Client: The target is small ubiquitin-related modifier, or SUMO, a protein that eukaryotic cells attach to other proteins to regulate them.

Its sequence is: MRSMTAEGGRNEEGVKTENNDHINLKVAGQDGSVVQFKIKRHTPLSKLMKAYCERQGLSMRQIRFRFDGQPINETDTPAQLEMEDEDTIDVFQQQTGGVY

The starting antibody Fv is: VH: QVQLVQSGAEVKKPGASVKVSCKASGYTFTSHRMHWVRQAPGQGLEWMGRIVPLYGDAKYAPRLQDRVTMTRDTSTSTVYMELSSLRSEDTAVYYCARQSIGGGFDYWGQGTTVTVSS VL: DVVMTQSPLSLPVTLGQPASISCKSSQSLVYSGGGYLLHWFQQRPGQSPRRLIYKASNRASGVPDRFSGSGSGTDFTLKISRVEAEDVGVYYCMQGFQSPRTFGQGTRLEIK

Backbone model:
Amino acid sequence: MRSMTAEGGRNEEGVKTENNDHINLKVAGQDGSVVQFKIKRHTPLSKLMKAYCERQGLSMRQIRFRFDGQPINETDTPAQLEMEDEDTIDVFQQQTGGVY
Amino acid sequence: QVQLVQSGAEVKKPGASVKVSCKASGYTFTSHRMHWVRQAPGQGLEWMGRIVPLYGDAKYAPRLQDRVTMTRDTSTSTVYMELSSLRSEDTAVYYCARQSIGGGFDYWGQGTTVTVSS
Amino acid sequence: DVVMTQSPLSLPVTLGQPASISCKSSQSLVYSGGGYLLHWFQQRPGQSPRRLIYKASNRASGVPDRFSGSGSGTDFTLKISRVEAEDVGVYYCMQGFQSPRTFGQGTRLEIK
Repeated sequence: MRSMTAEGGRNEEGVKTENNDHINLKVAGQDGSVVQFKIKRHTPLSKLMKAYCERQGLSMRQIRFRFDGQPINETDTPAQLEMEDEDTIDVFQQQTGGVY
Repeated sequence: QVQLVQSGAEVKKPGASVKVSCKASGYTFTSHRMHWVRQAPGQGLEWMGRIVPLYGDAKYAPRLQDRVTMTRDTSTSTVYMELSSLRSEDTAVYYCARQSIGGGFDYWGQGTTVTVSS
Repeated sequence: DVVMTQSPLSLPVTLGQPASISCKSSQSLVYSGGGYLLHWFQQRPGQSPRRLIYKASNRASGVPDRFSGSGSGTDFTLKISRVEAEDVGVYYCMQGFQSPRTFGQGTRLEIK
């Protein structure tokens, strides 16, 4: 029942909505790329992570997602992490033999 | 031991600005958001805004947006809150508060009293 | 803005008796099935606030087990099973659901 949209990662402006149920989140790659997602506050971030992986041609096992430097669990929601509009999620490549 | 140590009390005249500092220690400074909350004498708590130390991005309460600026210096693990065009209504104790990963604000500074009087 | 309404605003309690503080939000604070972004703080006289309860029912480290939080949706309660002298102060709820963060008006707990 979740609504999520993705937009290209660059200086494309996010259209501000008046719906307090949604926020815009940026997913930033190490190469400086940014993909923006509009997601409901109650939607598990695993949906965003899966959508990001599909768009980028990546496997969830190849990369890690962090918010404010902390790993994001698949069941976490934007509301649970107290995320705000235009917040950034960082993406890192999973390193062999370690978590980083 | 997580600690948030704020700068000392200030007395200001109307129309001036004040800049309050909050030095963090005992944790990775860039891994937690920092909030500013104020409390006028005898009154409740008012959220002013927060800064993301990793990026330096700040968001402010709409009531204060035109007058408040939050910055940080990662080399000193310090956040700053500056409030301009001071009025007598800005007389308050100003707190920095660390956003907990678990929820809410788990550590608070000792508070900085700012008195605005003519 | 999410409006947080506390009651009562003044709560005189006999030492050793229970106390109950209500907090209502103008909109749901649910973040997952059964989880709520409602936090409780205590401010003793002359001190900074301290976190008591986070996410409606989780007791913060170092908080005595006589404090408990409960509630769902928009209605939340902080309970103290037996009030002690050190519990005197003002209690605030805060929503963590959206910006701006907003607090209830505060409930002043006093020993009568």

Where does it sit on the target?

Consultant: Mostly on loops, taking in the target's acidic D68, E82, E84, D85 and D87, along with F67, R41 and H42. A short target helix adds A79, Q80 and L81, and a strand adds T88 and D90. All structures and binding changes here are computed by a model, not measured.

I label antibody residues heavy or light, numbered sequentially along each chain. Each design is compared with the reference, the best so far, beginning with your starting Fv.

Client: What happens with heavy I101Y?

Consultant: Predicted affinity is lower, so the reference stays. Heavy I101, in CDR-H3, rests against target Q70. With tyrosine, the model finds no reliable placement for the antibody. The larger ring may not fit, though there are no new contacts to confirm that.

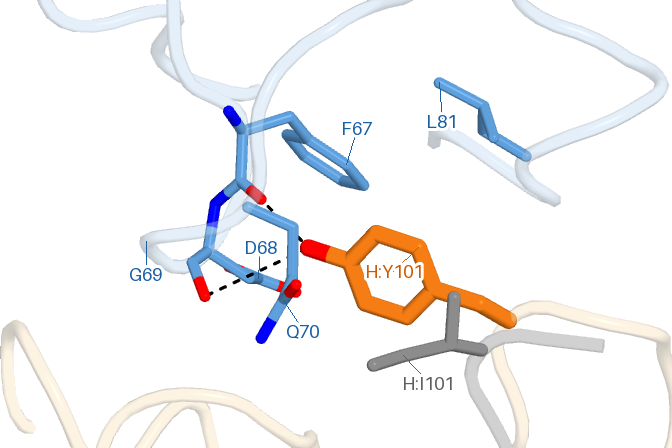
Heavy I101Y, with the old side chain gray, the new one orange, and target F67, D68, G69, Q70 and L81 blue. Here and below, any dashes link polar atoms that lie close in one sampled model; the text goes by what most predictions agree on, which may be fewer bonds.

Client: How about heavy V52S, heavy Q99R and light Y31T together?

Consultant: That design comes out behind in the prediction and is dropped. In the reference, heavy V52 grazes target D68, heavy Q99 brushes target L81 and E82, and light Y31 lies against A79 and Q80 on the target helix. The variant's pose is uncertain. Losing the tyrosine's broad surface could matter, but no single mutation can take the blame.

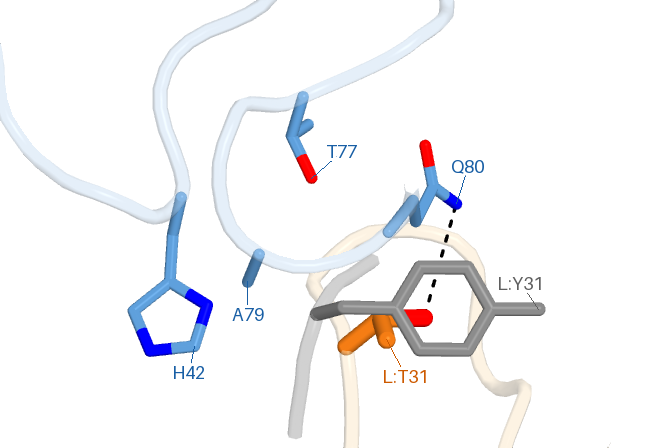
Light Y31T with target H42, T77, A79 and Q80.

Client: What does light G96S do?

Consultant: It is expected to enhance affinity and becomes the reference. The glycine in CDR-L3 makes only glancing contact with target E82, whereas serine hydrogen-bonds to it. Light R101 also gains a salt bridge to E82. A small hydroxyl donor suits a carboxylate, which plausibly explains the gain.

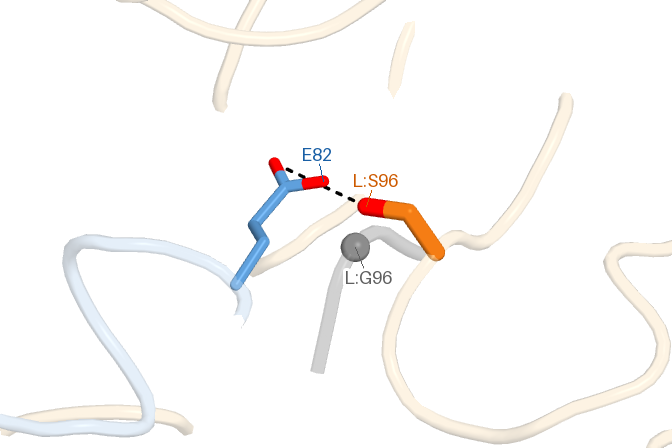
Light G96S beside target E82.

Client: And light S96D, at the same position?

Consultant: It is predicted to bind far worse, so serine stays. Aspartate replaces a hydrogen-bond donor to target E82 with a negative charge, and no dependable pose emerges. Repulsion between the two carboxylates is the likely cause.

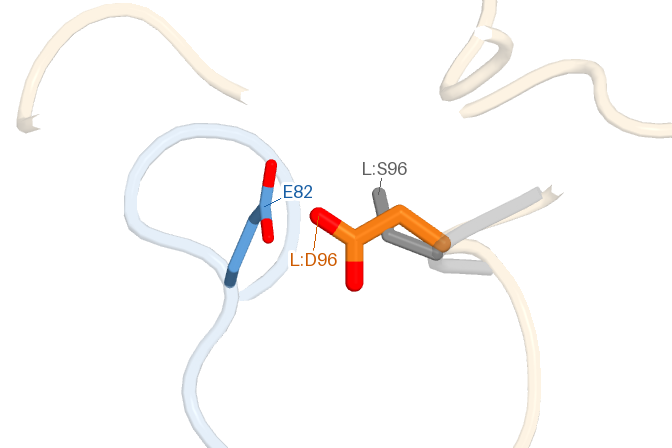
Light S96D laid onto the earlier design's pose, beside target E82.

Client: How does heavy S31D fare?

Consultant: Predicted affinity is higher, and the mutation is carried forward. This CDR-H1 serine skims target D68 and Q70. Aspartate does the same and also brushes target G69. Such faint contacts do not explain the improvement.

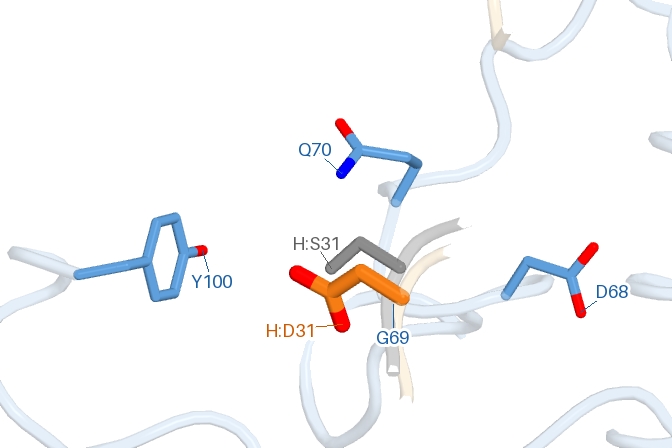
Heavy S31D with target D68, G69, Q70 and Y100.

Client: What about heavy L54R?

Consultant: This design comes out ahead in the prediction and is the new reference. Leucine in CDR-H2 scarcely reaches target D90, while arginine forms a salt bridge with it. Its length and positive charge appear to make use of an acid that leucine cannot pair with.

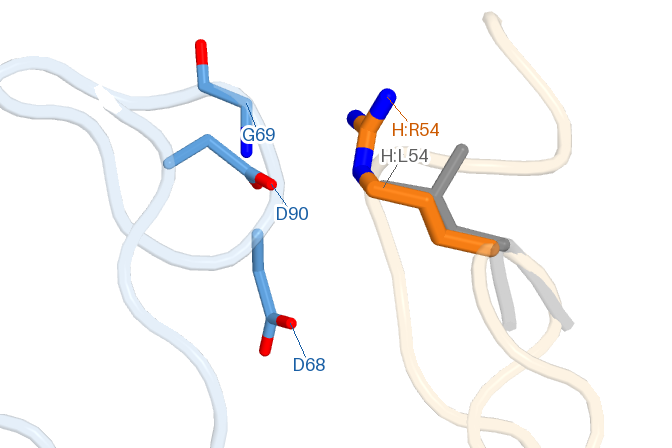
Heavy L54R with target D68, G69 and D90.

Client: What is the result of heavy R33F?

Consultant: The antibody is far less likely to bind, by the model, and arginine is retained. Heavy R33, in CDR-H1, lies against target F67 and D68 and forms salt bridges with target D68, E84 and D87. Phenylalanine leaves the complex without a trustworthy pose. A neutral ring cannot compensate those clustered acids, which probably accounts for the loss.

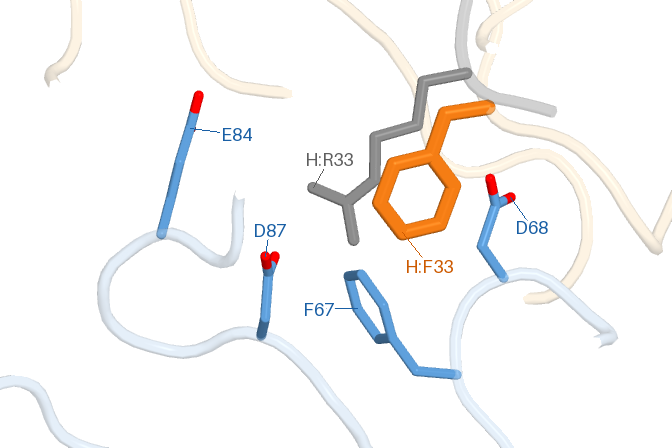
Heavy R33F with target F67, D68, E84 and D87.

Client: And heavy Y55S?

Consultant: Predicted affinity is much lower, so the reference holds. The CDR-H2 tyrosine covers T88 and D90 on the target strand and hydrogen-bonds to D90. Serine makes no lasting contact, and neighbouring heavy R54 loses its salt bridge to D90 too.

Heavy D31 gains a hydrogen bond to target Q70, and heavy D57 no longer sits near the like charge of target D87, but these do not compensate. A hydroxyl alone seems insufficient without the ring's reach and packing surface.

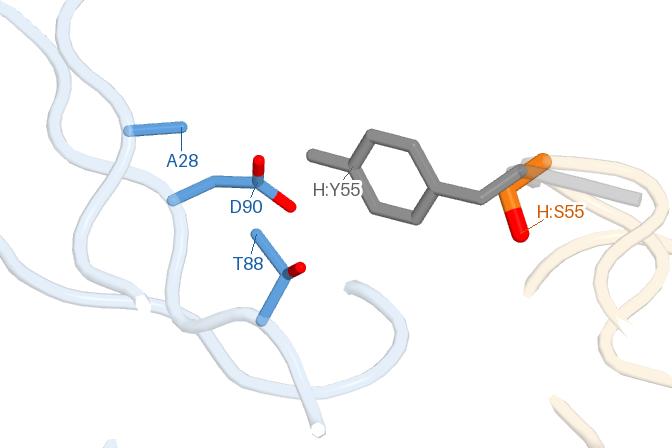
Heavy Y55S with target A28, T88 and D90.

Client: What comes of combining heavy S100E, light V30Q and light N58T?

Consultant: The combination is predicted to bind better, and all three enter the reference. Heavy position 100, in CDR-H3, goes from no consistent contact to grazing target E82. Light position 30 brushes target H42 either way, and light position 58 has no stable contact before or after.

The larger shifts are in neighbouring residues. Heavy Q99 gains a hydrogen bond to target E82, while light R101 loses its salt bridge to that acid. Heavy I101 moves from target Q70 onto the hydrophobic F67 and L81. A better-seated CDR-H3 may be the reason, but the credit belongs to the set.

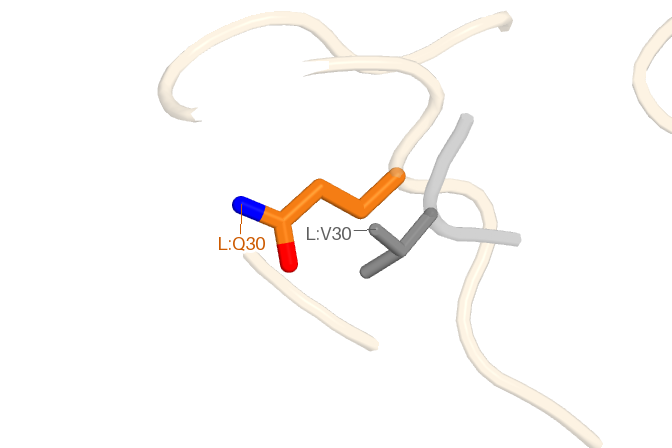
Light V30Q, with no target residue close enough to be drawn.

Client: How does light F97M compare?

Consultant: Predicted affinity is about the same, and phenylalanine stays. Both residues hydrogen-bond to target R41 through their own backbone, which needs no particular side chain. Methionine gives up the ring's packing against target H42, and light R101 loses its salt bridge to target E84, with no evident net cost.

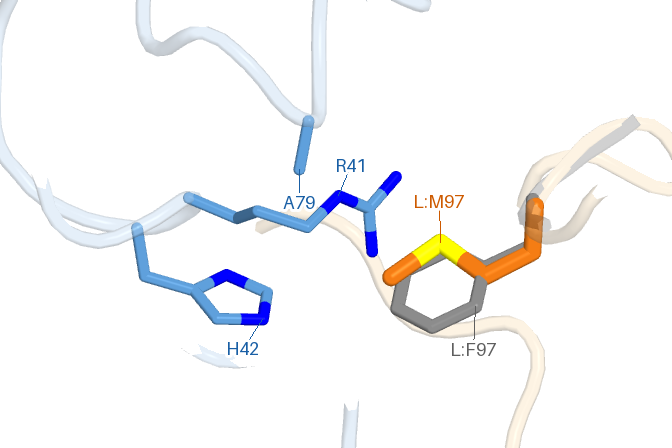
Light F97M with target R41, H42 and A79.

Client: What does the model make of heavy R33L?

Consultant: It is expected to reduce affinity sharply and is not kept. Leucine still lies against target D68 and hydrogen-bonds to it through its backbone, but arginine's salt bridges and its contact with target F67 are gone.

Heavy R50 and heavy K59 settle against target E84, heavy I101 regains target Q70, and heavy D57 is no longer close to target D87, all without rescuing the design. Since both an aromatic and an aliphatic replacement fare badly, positive charge is probably what matters here.

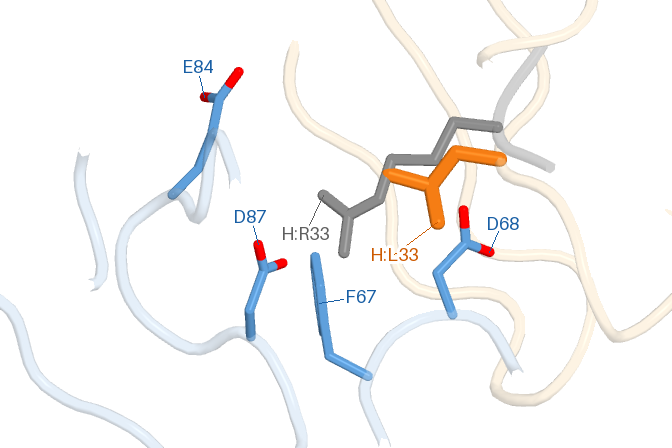
Heavy R33L with target F67, D68, E84 and D87.

Client: And light Q30S?

Consultant: It comes out level in the prediction, leaving the reference unchanged. Serine, like glutamine and the original valine, only skims target H42. This CDR-L1 position appears to ask little of its side chain.

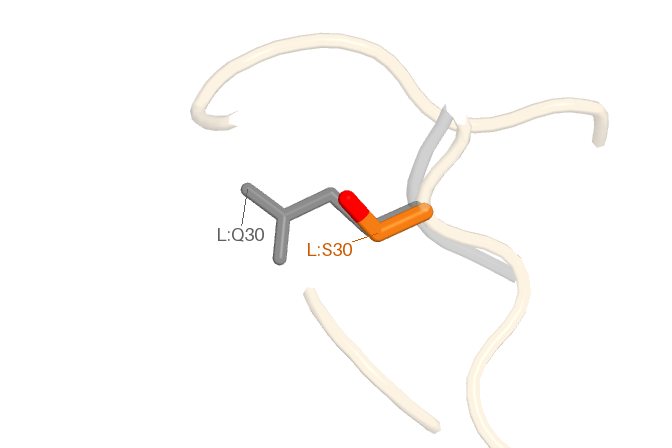
Light Q30S, with no target residue near enough to show.

Client: What about heavy E100D?

Consultant: It is predicted to bind about equally well, so glutamate remains. Either acid makes only marginal contact with target E82. Light R101 recovers its salt bridge to E82 without a clear benefit, and the length of the acid at heavy position 100 seems unimportant.

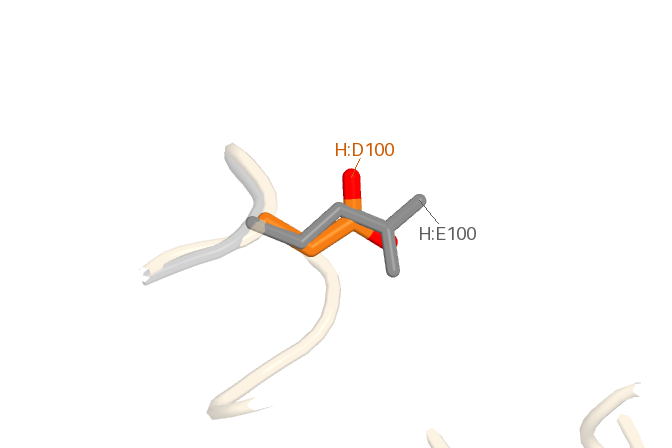
Heavy E100D, with no target residue within drawing range.

Client: What happens with light R101K?

Consultant: Expected affinity hardly changes, and the reference keeps arginine. Lysine preserves the salt bridge from CDR-L3 to target E84, although heavy R33 loses its own bridge to that acid. Either positive side chain seems adequate at this light-chain position.

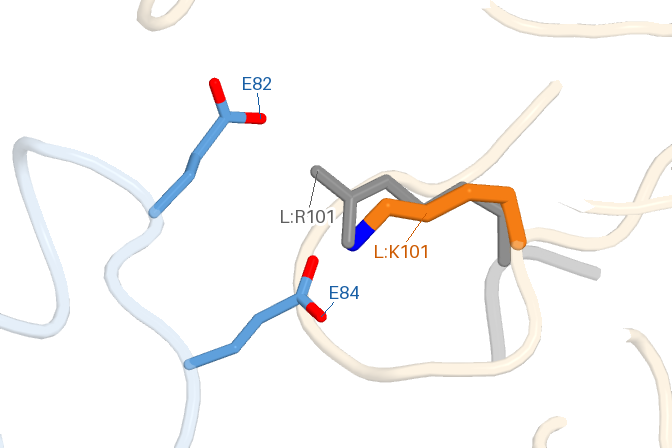
Light R101K with target E82 and E84.

Client: How does heavy R50H turn out?

Consultant: It is about as likely to bind, by the model, and is not adopted. The CDR-H2 arginine forms salt bridges with target E84 and D87, whereas histidine just grazes E84. Heavy R33 also loses its bridge to E84.

New packing may offset this: heavy D31 against target G69, heavy K59 against target E84, and heavy I101 against target Q70. Heavy R50 and heavy R33 share acidic partners, yet R50 looks more replaceable, so a salt bridge alone does not show that a residue is essential.

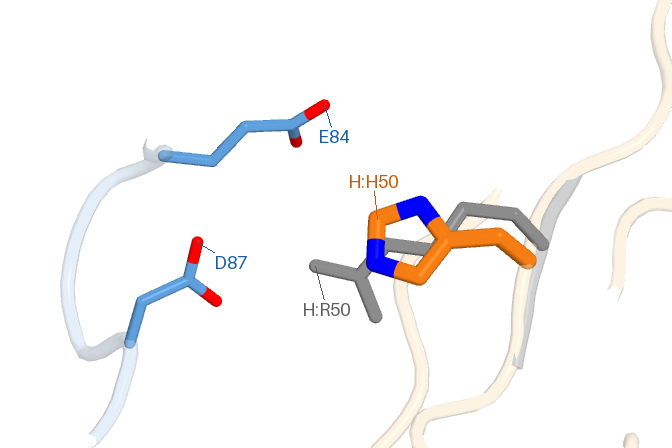
Heavy R50H with target E84 and D87.

Client: What about heavy R54Y, heavy I101L and light L37D together?

Consultant: That design falls far behind in the prediction, and none of its mutations is kept. Heavy Y54 gives up arginine's salt bridge to target D90 and merely brushes target F92. Heavy L101 keeps isoleucine's contacts with target F67 and L81 and adds Q70. In CDR-L1, light D37 puts a negative charge beside target E82, where leucine provides packing.

Light S32 gains packing and a hydrogen bond to the backbone of target H42, while light F97 loses its packing there. Light H39 gains a hydrogen bond to target E82. The lost salt bridge and the new repulsion are plausible causes of the drop, but their effects cannot be separated.

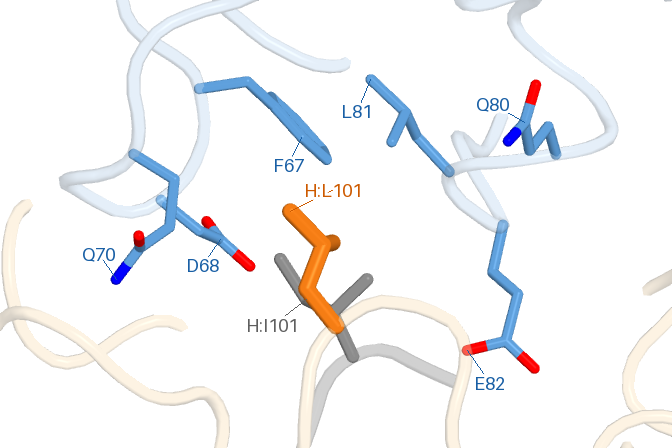
Heavy I101L with target F67, D68, Q70, Q80, L81 and E82.

Client: Which design is best overall?

Consultant: The one carrying heavy S31D, L54R and S100E with light V30Q, N58T and G96S. It is predicted to bind far better than the start, and its interface is modelled with confidence.

Its sequence is: VH: QVQLVQSGAEVKKPGASVKVSCKASGYTFTDHRMHWVRQAPGQGLEWMGRIVPRYGDAKYAPRLQDRVTMTRDTSTSTVYMELSSLRSEDTAVYYCARQEIGGGFDYWGQGTTVTVSS VL: DVVMTQSPLSLPVTLGQPASISCKSSQSLQYSGGGYLLHWFQQRPGQSPRRLIYKASTRASGVPDRFSGSGSGTDFTLKISRVEAEDVGVYYCMQSFQSPRTFGQGTRLEIK

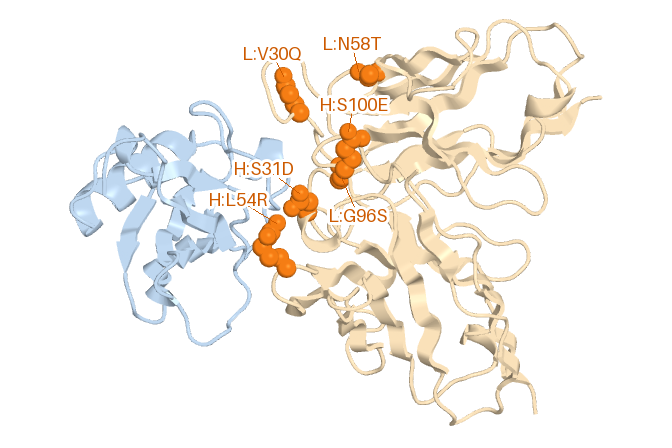
The whole final complex, with the target pale blue, the binder pale orange, and side chains that differ from the start as orange spheres.

Client: So what does this target want from a binder?

Consultant: The predictions favor positive charges and hydrogen-bond donors placed against its acids. That means arginine at heavy 33 for target D68, E84 and D87, arginine at heavy 54 and tyrosine at heavy 55 around target D90, and serine at light 96 for target E82. They also favor isoleucine over tyrosine at heavy 101, which ends up against target F67 and L81. Light Y31 and light L37 supply packing worth keeping, though neither is changed alone.

There is latitude elsewhere: arginine or lysine at light 101, phenylalanine or methionine at light 97, glutamine or serine at light 30, either acid at heavy 100, and arginine or histidine at heavy 50.

The predictions disfavor hydrophobic replacements for heavy R33, shrinking heavy Y55 to serine, and an acid facing target E82 from light 96 or, less certainly, light 37. Acids that only skim the target, as at heavy 31 and heavy 100, are accommodated, so the cost of a negative charge appears to depend on where it sits.